# Reshaping a minibinder for a trigger factor domain

A methionine sits in a surface loop of the FKBP-type PPIase domain of *Bifidobacterium adolescentis* trigger factor, within a site that mixes hydrophobic and acidic side chains. Here a 66-residue minibinder is mutated against that site, each time starting from the best version so far, the working design. Nothing has been measured: every structure and outcome is a computed prediction.

Target sequence: GDYANIDLNAEINGETVDSQEGVSYELGSATMLDGLDEALEGLSAGEETSFEGTLEAGKHEGEKALIKVKVNSVKAEELP

Starting binder: PNGPEISDFQQTRFKRVIKRLIKAGMLPEALRYEFDDILRSLGMENLSKSSKRLLFKMLMRLAAEQ

Predicted structure:
Amino acid sequence: GDYANIDLNAEINGETVDSQEGVSYELGSATMLDGLDEALEGLSAGEETSFEGTLEAGKHEGEKALIKVKVNSVKAEELP
Amino acid sequence: PNGPEISDFQQTRFKRVIKRLIKAGMLPEALRYEFDDILRSLGMENLSKSSKRLLFKMLMRLAAEQ
Repeated sequence: GDYANIDLNAEINGETVDSQEGVSYELGSATMLDGLDEALEGLSAGEETSFEGTLEAGKHEGEKALIKVKVNSVKAEELP
Repeated sequence: PNGPEISDFQQTRFKRVIKRLIKAGMLPEALRYEFDDILRSLGMENLSKSSKRLLFKMLMRLAAEQ
């Protein structure tokens, strides 16, 4: 499947509690957060969006956060 | 100890992948055997040793909850 390079930021009560930059994510894989694949639908490189997600592990496990995602690039998997 | 510390996003991603593998029928023994390959597939092979130990403990806990 296609891959996107993305930046992620999580805010709780207006404060950033976690961030990751340059994450390679397989689109449609459902291997990061609920809602992420839906939020990425229709986005192109350079676009960003936000959605309400839940951190499922770590310091803030179980807490709702505003997840900000920016698409840095999209790479198509080449097929034979 | 050398390498980036794991983030909440990375822990969440790892947890979801392990849960999906369990739901798909991967046995606890296979999960432990595949740990390093799972890290490589997620781009996490360069995390610090302490972060990898934390993830391995999470894997073992999730596998035991079957």

The binder docks through its first helix. Its F9 lies among target residues including L8, A10 and I67, and its R13 rests against that methionine, M32. Binder R16 forms salt bridges with the target's D34 and E56.

## D8E+T12Y+R16Y

Does this mutant at least match the starting design? No, it is predicted to fall far short.

Originally, binder D8 lies against target D18, T12 hydrogen-bonds to the backbone of target E56 and A57, and R16 supplies the salt bridges. The mutant has no reliable docked position. Tyrosine's bulk and lack of positive charge are plausible causes.

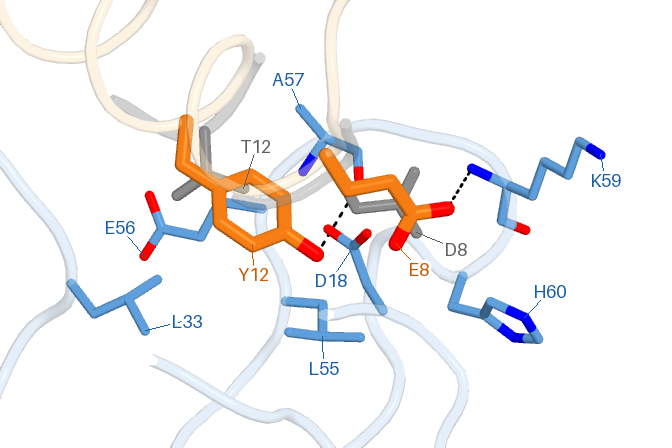
D8E and T12Y near target D18, E56 and A57, with old side chains gray, new ones orange and target residues blue. Here and below, any dashes link polar atoms that lie close in one sampled model; only those that persist from model to model count as bonds in the text.

## D8I+T12N+R13D

Would this mutant bind better or worse? Much worse, the model predicts.

Binder R13 ordinarily hydrogen-bonds to the backbone of target S24. An aspartate side chain cannot donate that bond and brings negative charge toward an acidic target. That may contribute, but the mutant's placement is too uncertain to tell.

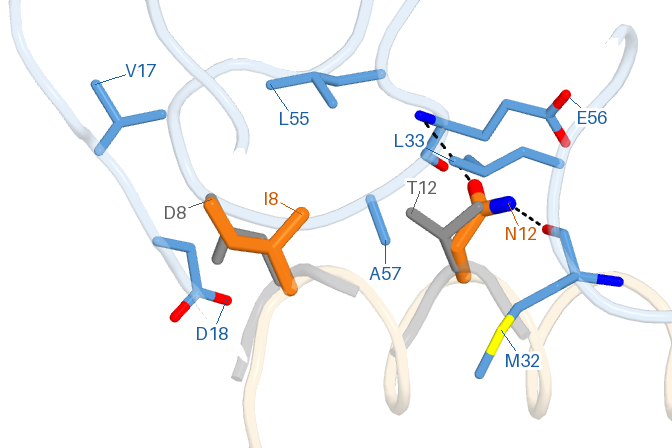
D8I and T12N with target D18, M32 and E56.

## R13M+K15R+S41E

Should these mutations be carried forward? Yes, they greatly boost predicted binding, and this becomes the working design.

Binder M13 gives up the bond to target S24 but touches V23 as well as M32. R15 loses the lysine's links to target E56 and E61, and position 41 makes no lasting contact either way. A better hydrophobic fit at 13 is the likeliest explanation, though no mutation is tested alone.

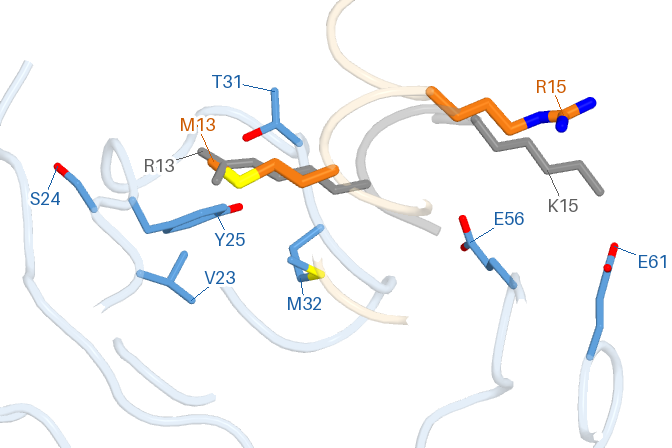
R13M and K15R with target V23, S24, M32, E56 and E61.

## Q11Y+M13R+R20P

Does this combination improve, impair or maintain binding? It is expected to impair it severely.

Binder Y11 keeps the contact with target A57, while R13 trades target V23 for the S24 bond again. P20 loses arginine's glancing contact with target S29 and T31. Proline may also distort the binding helix, since it has no backbone NH to donate.

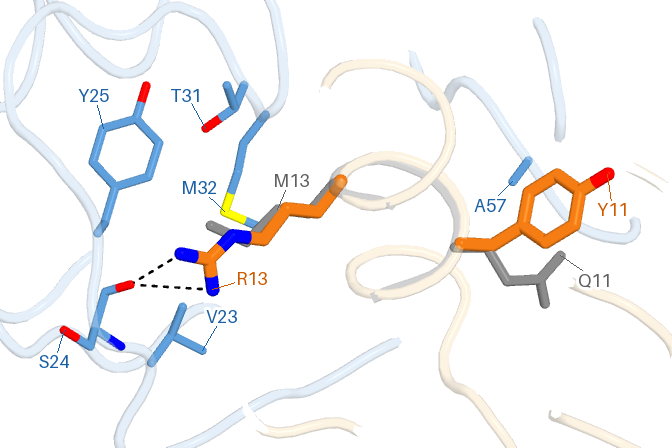
M13R and Q11Y with target V23, S24, M32 and A57.

## F9N+R16S+R20H

Is binding enhanced in this mutant? No, predicted binding is sharply diminished.

No convincing complex emerges. Small, polar asparagine seems a poor substitute for binder F9 in its hydrophobic pocket, and serine at 16 cannot form salt bridges with target D34 and E56. Either loss might be enough.

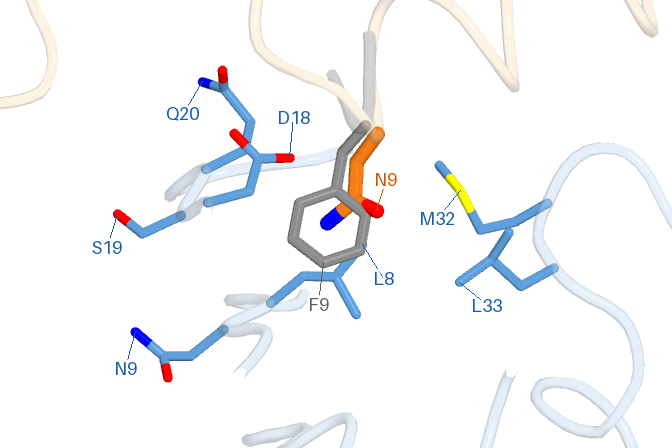
F9N laid onto the earlier design's pose, with target L8, D18, Q20 and M32.

## D8E+M13Q+L27I

Does this mutant hold its own against the working design? No, it falls short in the prediction.

Binder E8 reaches target G58 but stays near the negative charge of D18. Q13 bonds to the backbone of target S24 and loses V23, much as arginine does, which again suggests that nonpolar packing is worth more here. Binder Q10 also loses its hydrogen bond to target Q20, while position 27 stays off the interface.

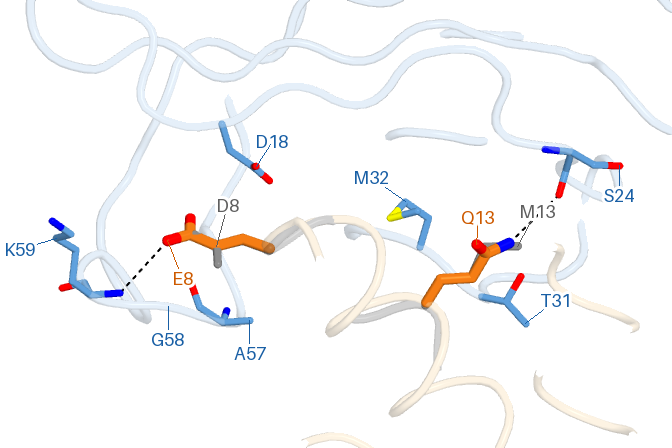
D8E and M13Q with target D18, S24, M32 and G58.

## F9L+Q10E+R16Q

Would this version bind better or worse than the working design? Far worse, by prediction.

The model cannot place it reliably. Leucine keeps binder position 9 hydrophobic but lacks the broad ring, E10 puts a charge where glutamine bonds to target Q20, and Q16 removes the charge that pairs with the target's acids.

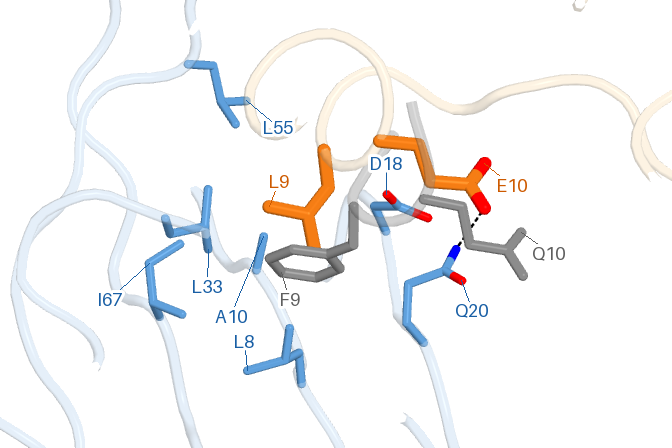
F9L and Q10E with target L8, A10, Q20 and I67.

## F9I+Q10I+R16K

Do these mutations belong in the next round? No, they seem to undermine modelled binding badly.

Lysine preserves the charge at binder position 16, yet the docking is uncertain. It may be unable to mimic arginine's hydrogen bonds to the backbone of target A30 and M32. However, the F9 ring and Q10's bond to target Q20 are removed too.

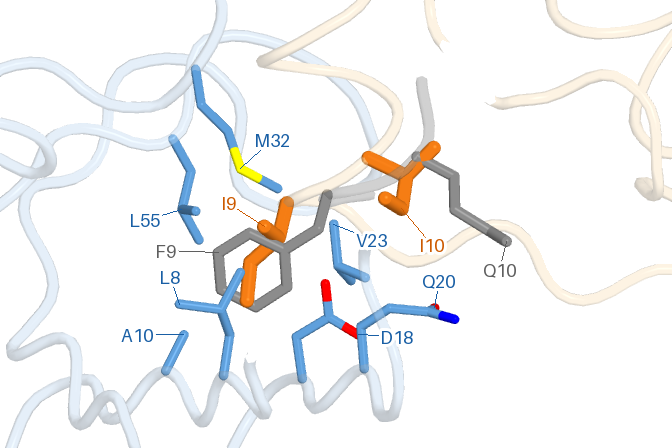
F9I and Q10I with target L8, A10, Q20 and M32.

## D8E+A30E+D36N

Is binding likely to improve, suffer or hold? It is predicted to suffer greatly.

Binder E8 again adds target G58, and binder Q11 slips off target A57. Positions 30 and 36, in the binder's second helix, have no stable target contact before or after. These small shifts do not explain so large a drop.

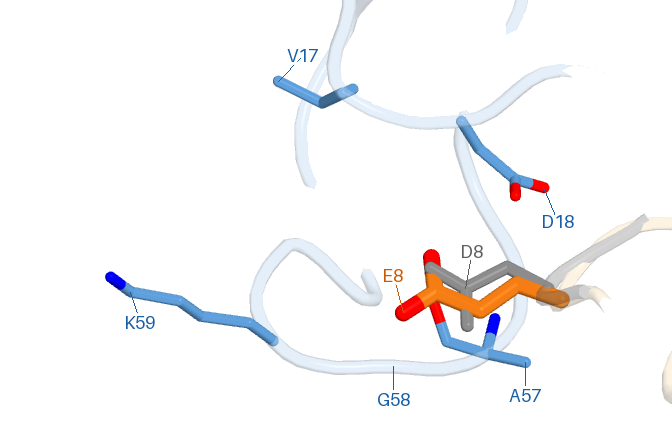
D8E with target D18, A57 and G58.

## S7Q+Q11A+R16W

Does this mutant strengthen binding? No, computed binding is much weaker.

In the working design, binder S7 hydrogen-bonds to target Q20 and binder Q11 leans on target A57. Both change here, and no dependable pose remains. Bulky, neutral tryptophan cannot replace R16's salt bridges, making it a natural suspect.

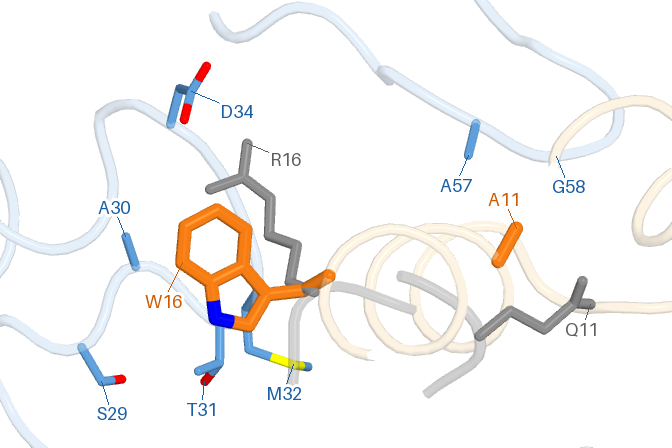
R16W and Q11A with target A30, M32, D34 and A57.

## S7H+D8S+F9L

With the working design as the bar, does this mutant clear it? No, the prediction puts it far below.

These consecutive binder positions normally sit against target D18 through Q20. The model finds no trustworthy arrangement even with binder R16 intact, suggesting that the arginine cannot hold the interface without this stretch.

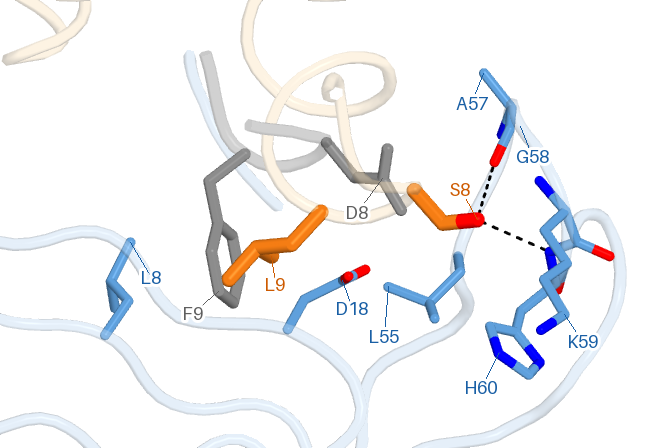
F9L and D8S with target L8, D18 and A57.

## F9Y+Q10E+M13W

Would binding be better or worse with these mutations? Much worse is the prediction.

Tyrosine adds a hydroxyl where binder F9 meets target L8, A10 and I67, and tryptophan needs more room than M13 beside target V23 and M32. Crowding is plausible, as is a cost from E10's charge, but there is no reliable structure to check.

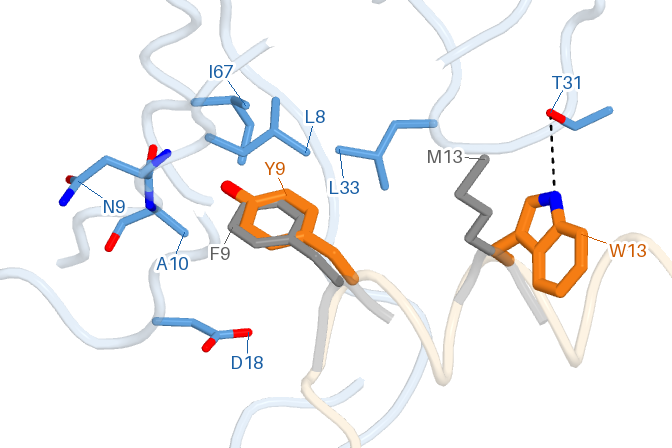
F9Y and M13W with target L8, A10, T31 and I67.

## R20K+R32E+L54K

Should this set go forward? Yes, it boosts predicted binding and becomes the working design.

Where binder R20 only grazes target S29 and T31, K20 hydrogen-bonds to the S29 backbone. The shorter side chain may suit the distance to this loop. Binder positions 32 and 54 make no persistent contact in either version, though they could contribute indirectly.

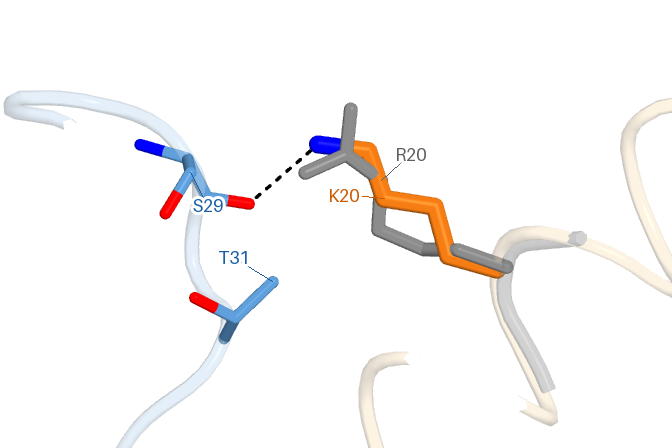
R20K with target S29 and T31.

## Q11E+K20R+E32I

Does this mutant improve, impair or maintain binding? It is predicted to maintain it, and the working design stays unchanged.

Binder E11 rests on target A57 as glutamine does, and I32 remains off the interface. R20 exchanges the bond to target S29 for a salt bridge with target E26, possibly an even trade.

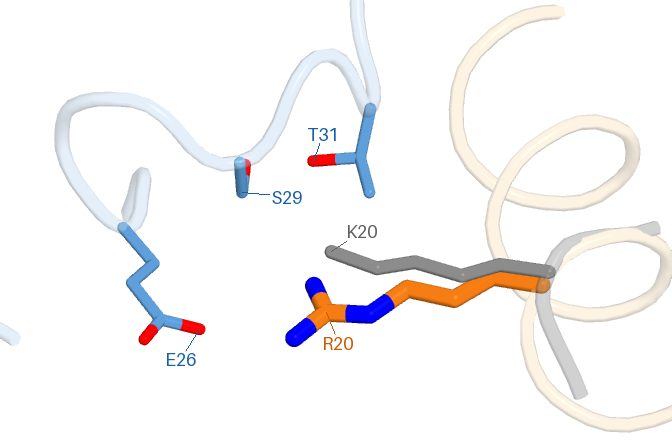
K20R with target E26, S29 and T31.

## F9M+M13Q+V17A

Is binding enhanced here? No, it is greatly diminished in the model.

The working design sets F9 in its pocket, M13 against target V23, Y25 and M32, and binder V17 against target T31. Each mutation reduces nonpolar surface, which may be why the mutant finds no clear binding position.

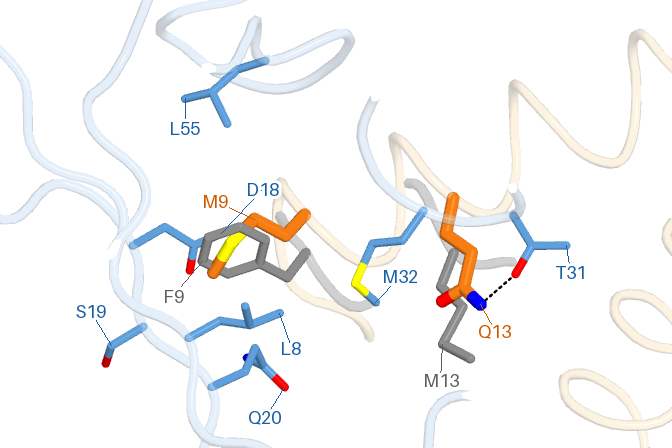
F9M and M13Q with target L8, Q20, T31 and M32.

## D8E+K20R+E32L

Is this mutant at least as good as the working design? No, its predicted binding falls short.

Binder E8 adds target G58 while remaining near D18, and L32 makes no lasting contact. R20 loses the bond to target S29 and this time merely brushes E26, S29 and T31. Since the similar Q11E+K20R+E32I holds level, suspicion falls on D8E, without proof.

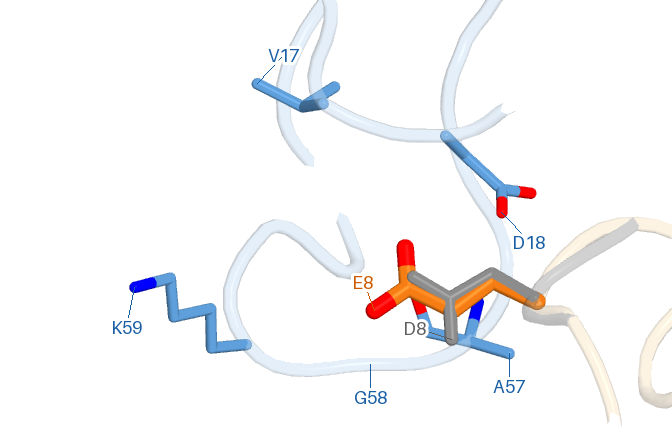
D8E with target D18, A57 and G58.

## What this target wants

The best design overall is R13M+K15R+R20K+R32E+S41E+L54K, predicted to bind far better than the start, with a confidently modelled interface.

Final binder: PNGPEISDFQQTMFRRVIKKLIKAGMLPEALEYEFDDILRELGMENLSKSSKRKLFKMLMRLAAEQ

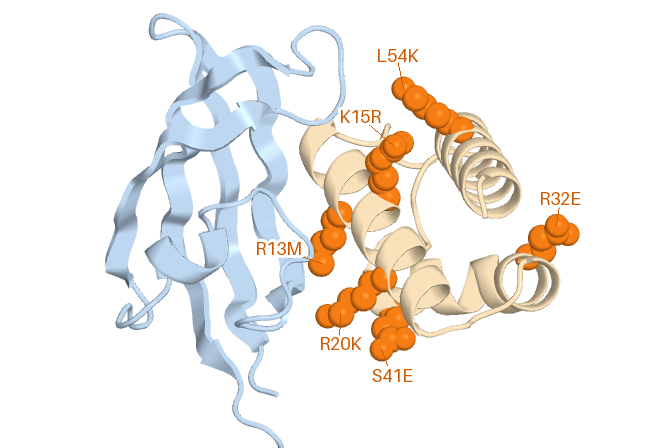
The final complex, with the target pale blue, the binder pale orange and side chains that differ from the start as orange spheres.

The predictions favor a binder helix with phenylalanine at 9, against target L8, A10, M32 and I67, and arginine at 16, pairing with target D34 and E56 while bonding to the loop backbone. Every mutant that replaces either fares far worse, even with conservative substitutions, although each also carries other mutations.

Between them, the predictions favor methionine at binder position 13, a flexible nonpolar partner for target V23, Y25 and M32. Around that core, binder S7 and Q10 hydrogen-bond to target Q20, T12 touches target M32 and E56, and V17 meets target T31. Lysine at binder position 20 reaches the target's S29 backbone, though arginine can serve, and position 11 appears to tolerate glutamate.

The predictions argue against proline in the binding helix and against polar or very bulky residues at 13. They also favor keeping aspartate at binder position 8 despite its nearness to target D18, as every mutant carrying the longer glutamate loses ground.